The target is the transcriptional regulatory protein YycF from Paracoccus, possibly a single domain of it.

Target sequence: MLDILMIEDEPNIAEAVRFILSREGWQVALHGDGLGGIEAIRGAKPRLVILDVMLPHRSGTEILAELRGDHDPSLAATPVLMLTARGQAGLEMPQADAVLAKPFANNDLRAMVRRMLV

Starting nanobody, numbered sequentially along the chain: QVQLQESGGGTVQPGGSLKLSCSAAPELISRVSMMGWFRQAPGQEREFVAGIRLSRGATYYADSVKGRFTISRDNAMNAVYLQMNSVKAEDTAVYYCAAIRYLQPYLGAEYFDYWGQGTQVTVSS

Predicted structure:
């Protein structure tokens, strides 16, 4: 069973996050592009999606909208943590469950994920 | 301007029970991820008591109330309740309903965006 699917196109960020969260005992998968993002979510049915806003081919906000519009209500309600660039602190994303600005502290990431997986 | 409104406060004997209610404006419900309760005794800072996520119903409690208080919600009424059982003198405080737009790693009062006006709970013999 997959706990976390992360959609992030920068491999160093994705691997760092996977390392941090995997040490907590969570199973983490990576998807490196906006293309195929919603299909990856549908296929994996993770407990939590970590979703970067800025992705090639399809933005995180577009993927989030697709997810919330899914015909499967349990999938559409999947908890989503959005990752934003530092200068986007005022960006409203009403469909997201949480927002975490880059750069973020490792402890804040762990605490946020633990709260969202409850 | 009043988007959260508490009710149900009052006086209760030690060991007794009391139920607090918080009604939320419908437009607020669509913008927040969690509603909850804080309390403030005289001379103290506001402290987290309990919270409930609106999307999935997960609940959180301060250690001091765990096992005695239960938070719940009524989606049809846009309301959140705090059932206070086995109350103690230390539970005497003004209880505030609060709501937050985005989940935060920590549940400090400084992170909550919306607040009710408060309702007094007094535990006295």

All structures and outcomes here are computed, so "better" and "worse" reflect a prediction and never a measurement.

## Design 1: Y102K

What happens when Y102K puts lysine in the binder's CDR3 loop?

It is predicted to bind worse, so the starting design stays. Y102 hydrogen-bonds to the backbone of target M93 and lies against target M93, A98 and V99. The lysine variant cannot be placed reliably; a flexible, charged chain probably suits this nonpolar patch less than a ring does.

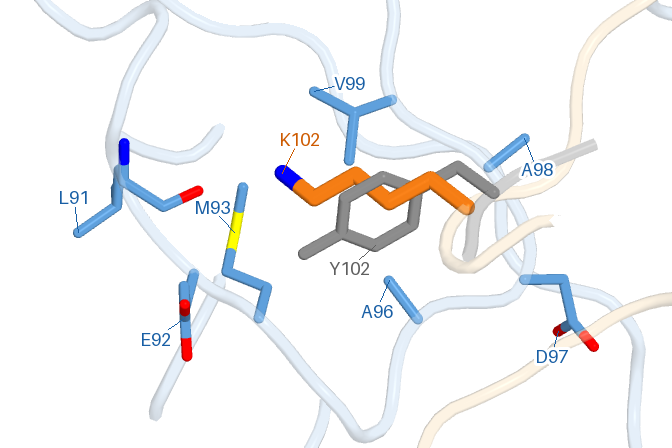
Y102K overlaid on the earlier pose near target M93, A98 and V99, with the old side chain gray, the new one orange and target residues blue. Dashes in these pictures mark polar contacts in a single prediction; the text goes by what most predictions agree on, which may be fewer bonds.

## Design 2: S33N+Y60N

How does S33N+Y60N, spanning CDR1 and CDR2, compare with the start?

The pair is predicted to bind better and is carried forward. Where S33 only grazes target D97, N33 rests against it and hydrogen-bonds to its backbone, plausibly helped by the amide's longer reach. N60 gives up the tyrosine's backbone hydrogen bond and close contact with target R115. This comparison cannot divide the credit.

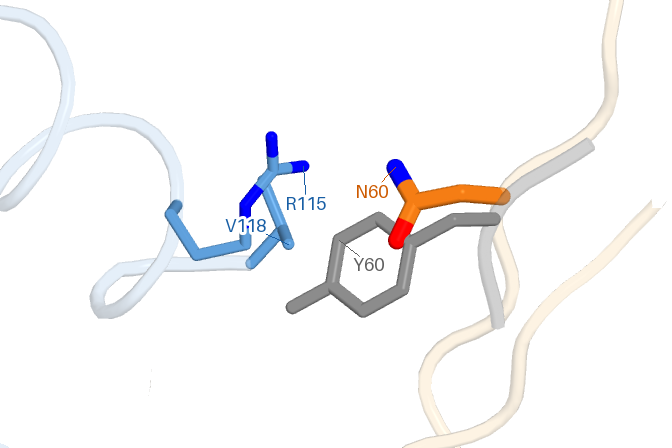
Y60N beside target R115 and V118.

## Design 3: Y102F+P105R

What does Y102F+P105R do in CDR3?

Predicted binding is much worse, and the pair is dropped. Phenylalanine lacks the hydroxyl that can bond to the backbone of target M93. Arginine replaces a compact proline lying against target A111 and M112. The variant's placement is uncertain, and either mutation could be responsible.

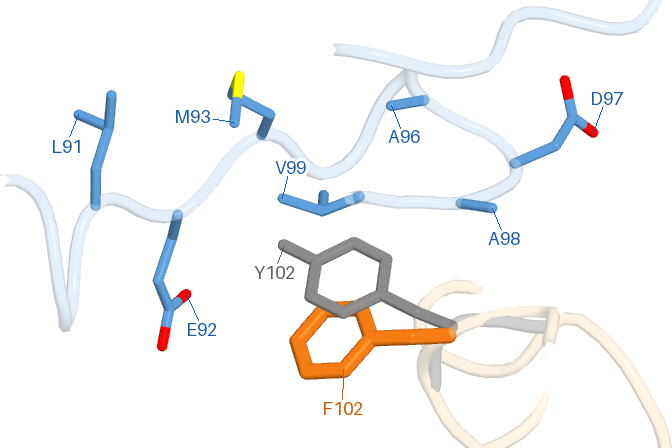
Y102F overlaid on the earlier pose near target M93, A98 and V99.

## Design 4: I100M

Does I100M, in CDR3, make a difference?

The design is predicted to bind better, and M100 is kept. Neither residue makes lasting contact with the target, so contacts do not explain the gain. An effect on the loop's shape is one possibility.

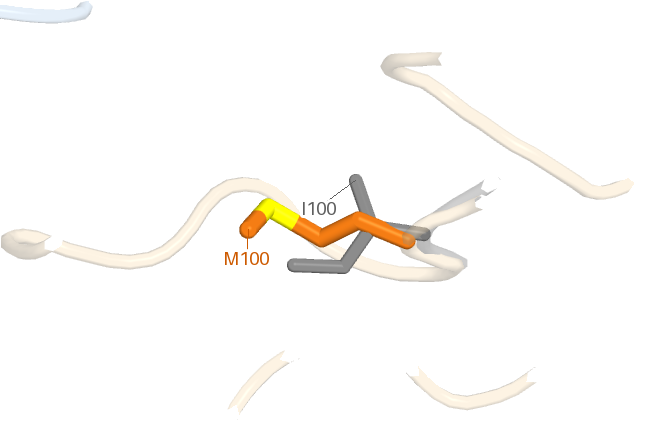
I100M, with no target residue near enough to draw.

## Design 5: S55R

What follows from S55R in CDR2?

This design is predicted to bind better and becomes the best design so far. S55 only brushes target D97. R55 forms a salt bridge with it, hydrogen-bonds to the backbone of target Q95, and lies against target A77 and R68. These gains apparently outweigh the like charge of R68.

Elsewhere, binder N33 and R56 gain hydrogen bonds to the backbones of target A96 and S74, respectively, while binder A58, Q104 and P105 lose contacts.

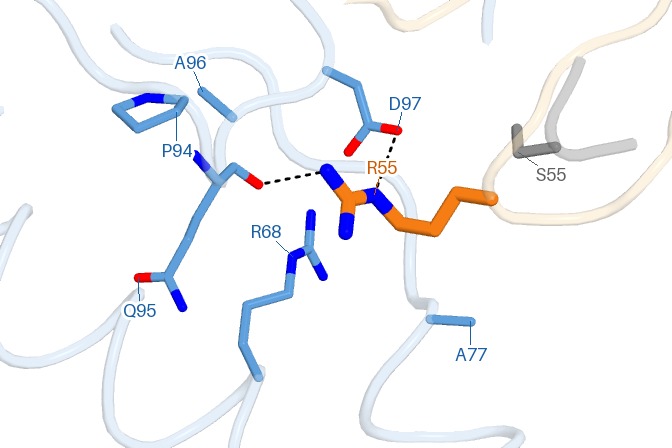
S55R among target R68, A77, Q95 and D97.

## Design 6: R53S+N60Y

How does CDR2 respond to R53S+N60Y?

The result is predicted to bind much worse and is set aside. R53 touches target M116 and hydrogen-bonds to its backbone, whereas the short serine holds no steady contact. Y60 regains its contacts with target R115, but binder R56 loses its bonds to target S74 and A77. Losing arginine's reach may matter, though the two mutations are not separated here.

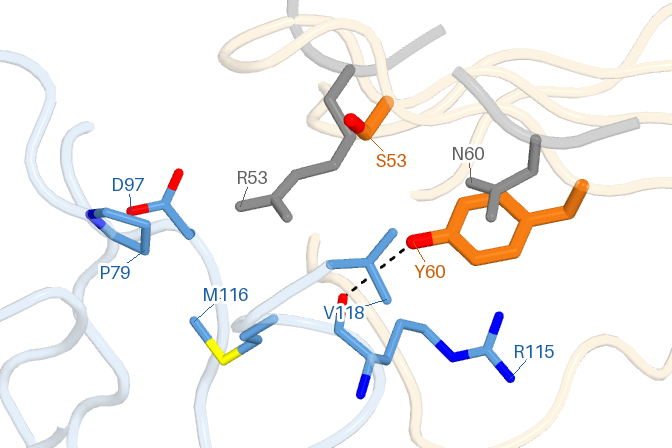
R53S+N60Y near target R115, M116 and V118.

## Design 7: R101K

What is the effect of R101K in CDR3?

Predicted binding is about the same, so R101 stays. Both side chains are long and positively charged, and each forms a salt bridge with target E92.

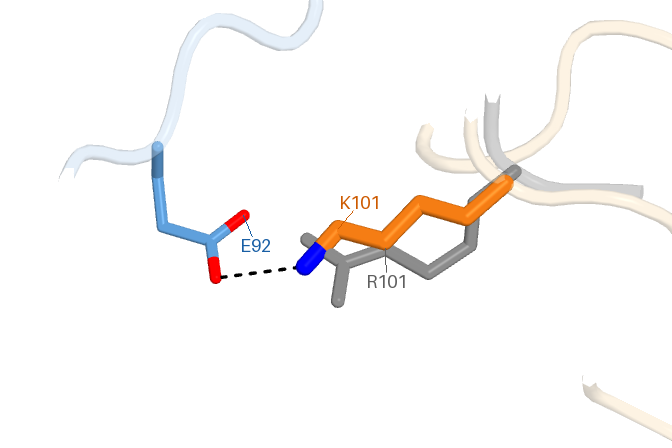
R101K beside target E92.

## Design 8: R56I

How does R56I, in CDR2, fare?

It is predicted to bind better and joins the best design so far. R56 hydrogen-bonds to the backbones of target S74 and A77 and rests against target A77 and P79. I56 merely skims A77, so the contacts do not account for the gain. Removing a flexible positive charge next to binder R55 might help.

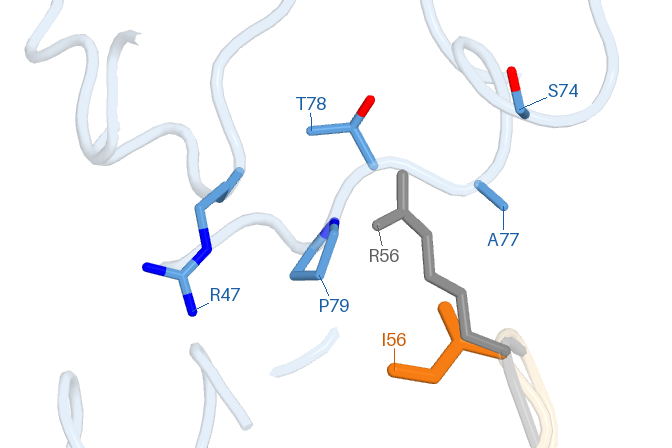
R56I near target S74, A77 and P79.

## Design 9: R101K

With I56 in place, what does R101K do?

Predicted binding is again essentially unchanged, and arginine remains. Lysine preserves the salt bridge to target E92 in this background too.

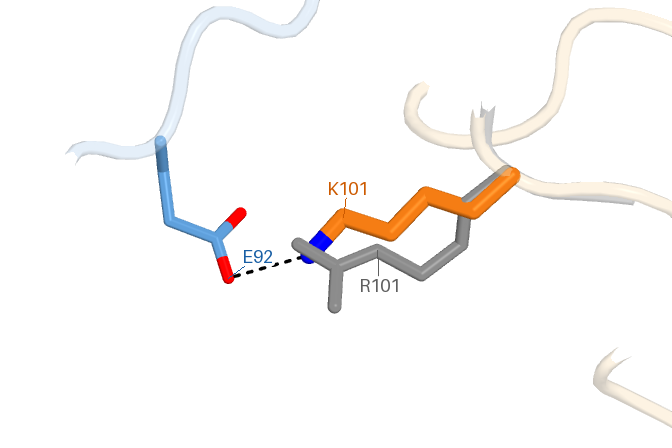
R101K next to target E92.

## Design 10: N60Y

What happens with N60Y alone?

The design is predicted to bind much worse, so N60 stays. Asparagine makes only slight contact with target R115, and the tyrosine variant has no dependable placement. Tyrosine bonds to R115 in earlier designs, so the penalty is not obvious from contacts. Its bulk may fit the current interface poorly.

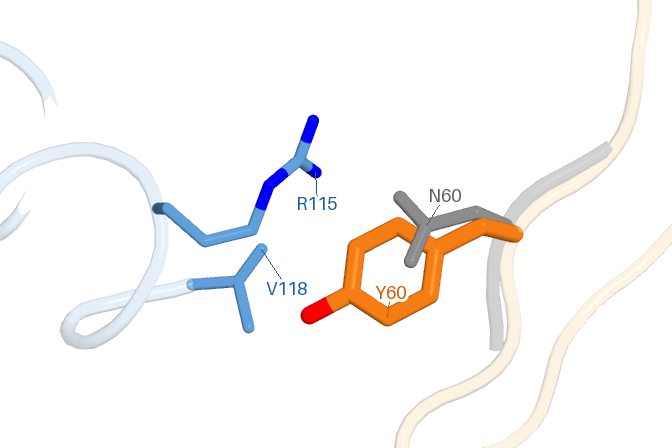
N60Y overlaid on the earlier pose near target R115 and V118.

## Design 11: R55S

What does R55S do to the best design so far?

It is predicted to bind much worse, and R55 is retained. Serine loses the salt bridge to target D97 and the contacts with target R68, A77 and Q95. Binder N33 also loses its bond to target A96, and new hydrogen bonds from binder Q104 and Y106 do not compensate. Together with design 5, this suggests that arginine's reach and charge matter here.

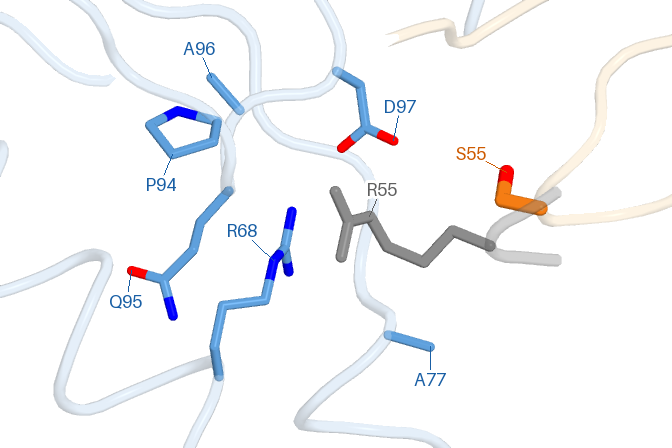
R55S among target R68, A77, Q95 and D97.

## Design 12: R101Y

How does the aromatic substitution R101Y compare?

Predicted binding hardly changes, and the mutation is not kept. Tyrosine gives up the salt bridge and only grazes target E92, M93 and P94. Binder R31 now pairs with E92 instead, which may explain the tolerance.

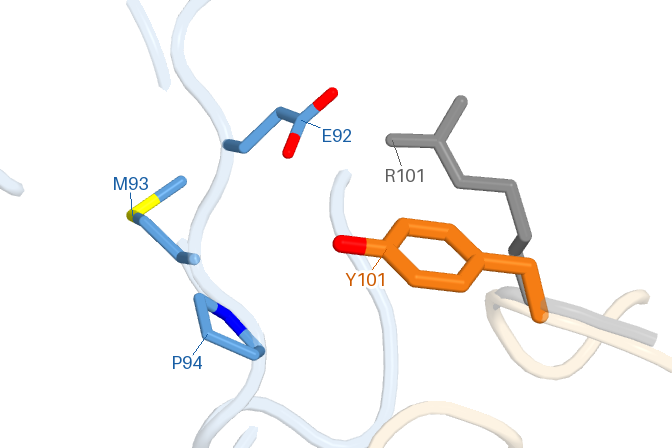
R101Y near target E92, M93 and P94.

## Design 13: Y106D+L107W

What comes of Y106D+L107W in CDR3?

The pair is predicted to bind much worse and is discarded. Y106 lightly touches target A111 and R115, while D106 only brushes R115 and forms no salt bridge. W107 lies against R115, as leucine does. These small contact changes leave the loss unexplained, and neither mutation can be singled out.

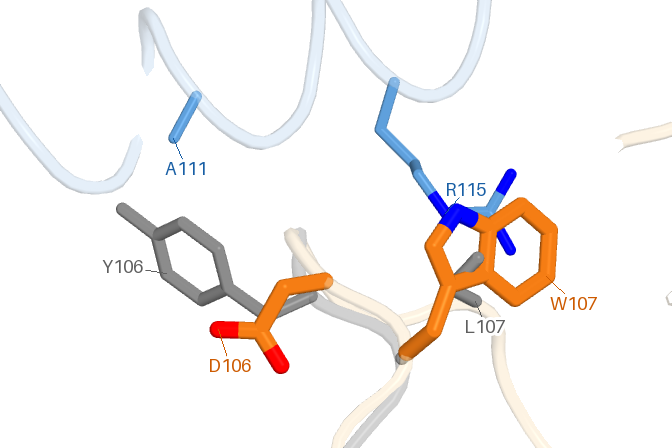
Y106D+L107W beside target A111 and R115.

## Design 14: S30G

Does S30G, in CDR1, matter?

Predicted binding stays about level, so S30 remains. Serine and glycine both make only glancing contact with target P94, consistent with a peripheral position. Binder R53 loses its close fit against target M116 without evident cost.

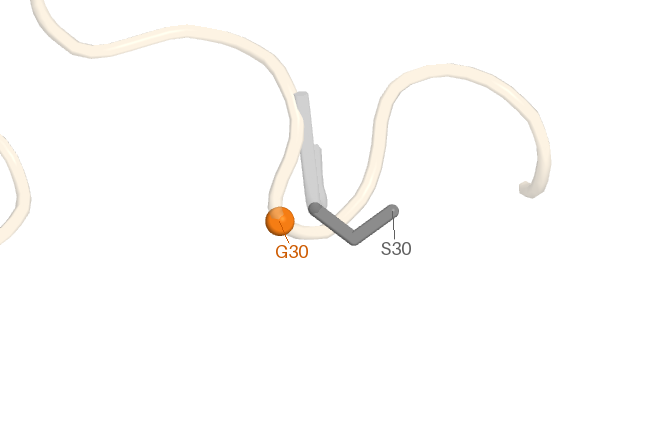
S30G, with no target residue close enough to draw.

## Design 15: P105Y

What about P105Y on its own?

It is predicted to bind much worse, and proline stays. P105 sits against target A111 and M112, and its backbone hydrogen-bonds to target R115. The tyrosine variant cannot be positioned with confidence. Proline probably both shapes CDR3 and fits this helix surface more closely than a large side chain can.

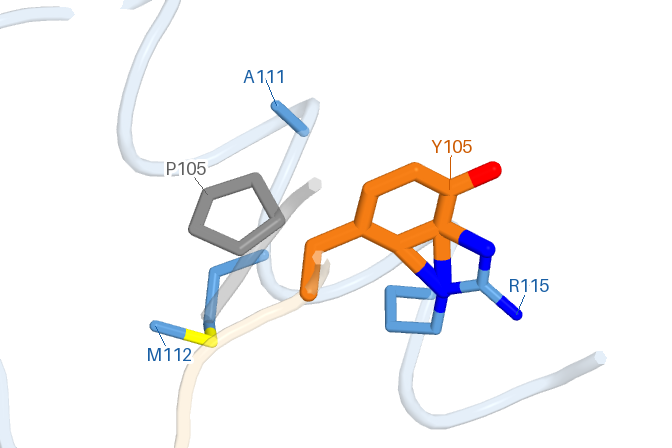
P105Y near target A111, M112 and R115.

## Design 16: R53N+L103Q

How does R53N+L103Q, spanning CDR2 and CDR3, perform?

Predicted binding is much worse, so neither mutation is kept. R53 hydrogen-bonds to the backbones of target R115 and M116. L103 rests against target D97 and M116 and shares a backbone hydrogen bond with D97. The variant's placement is unreliable, and either asparagine's shorter reach or glutamine's polarity could contribute.

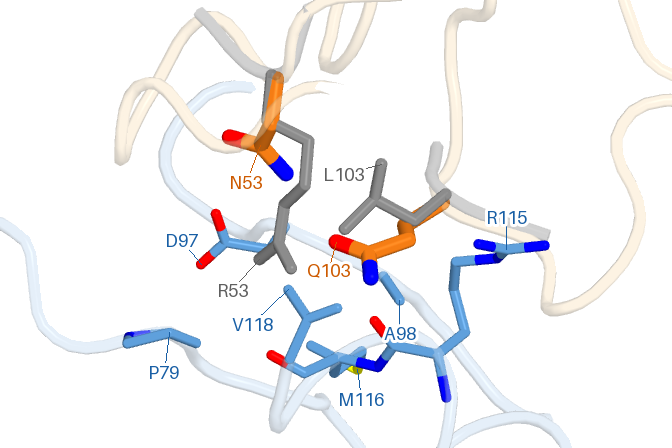
R53N+L103Q overlaid on the earlier pose near target D97, R115 and M116.

## Design 17: R53G

What does R53G do alone?

This design is predicted to bind much worse, and R53 stays. Glycine has no side chain to reach the backbones of target R115 and M116, and no trustworthy pose emerges. Arginine likely anchors the end of this target helix, where exposed carbonyls suit a positively charged hydrogen-bond donor.

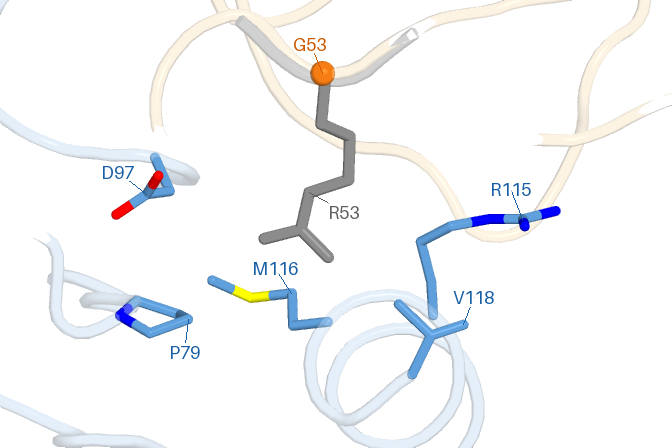
R53G overlaid on the earlier pose near target R115 and M116.

## Design 18: Y102V+L107V

What results from Y102V+L107V in CDR3?

The pair is predicted to bind much worse and is left out. V102 loses the hydrogen bond to target M93 and only skims target D97, A98 and V99. V107 retains just a light touch on target R115. Both valines may be too short, though their effects cannot be separated.

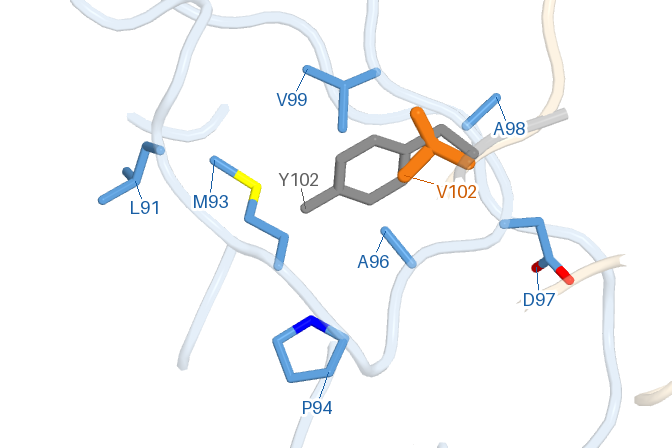
Y102V near target M93, D97, A98 and V99.

## The final design

The best design overall is design 8, carrying S33N+S55R+R56I+Y60N+I100M. It has a confidently modelled interface and is predicted to bind much better than the start.

Final sequence: QVQLQESGGGTVQPGGSLKLSCSAAPELISRVNMMGWFRQAPGQEREFVAGIRLRIGATNYADSVKGRFTISRDNAMNAVYLQMNSVKAEDTAVYYCAAMRYLQPYLGAEYFDYWGQGTQVTVSS

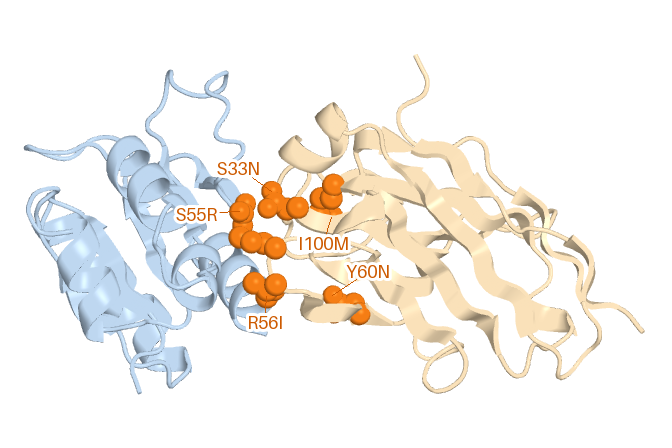
The final complex, with the target pale blue, the binder pale orange and the side chains that differ from the start as orange spheres.

## What this target wants

The predictions favor a binder that grips both the target's M93 to V99 stretch and its helix from A111 to M116. On the first, they favor binder R55 pairing with target D97 and the ring of binder Y102 covering target A98 and V99. Binder N33 adds backbone hydrogen bonds, though it is never tested alone. On the helix, they favor long, positive R53 and compact P105 from the binder. Binder L103 and L107 supply nonpolar contact, but are only changed in pairs with other positions.

The predictions also prefer binder I56, N60 and M100, for reasons the contacts leave unclear. Binder position 101 tolerates lysine or tyrosine, and position 30 tolerates glycine.

They disfavor shortening binder R53 or R55, lysine at 102, tyrosine at 60 or 105, and the Y106D+L107W pair. Extra contacts alone are no guide, as the preference for I56 and N60 shows.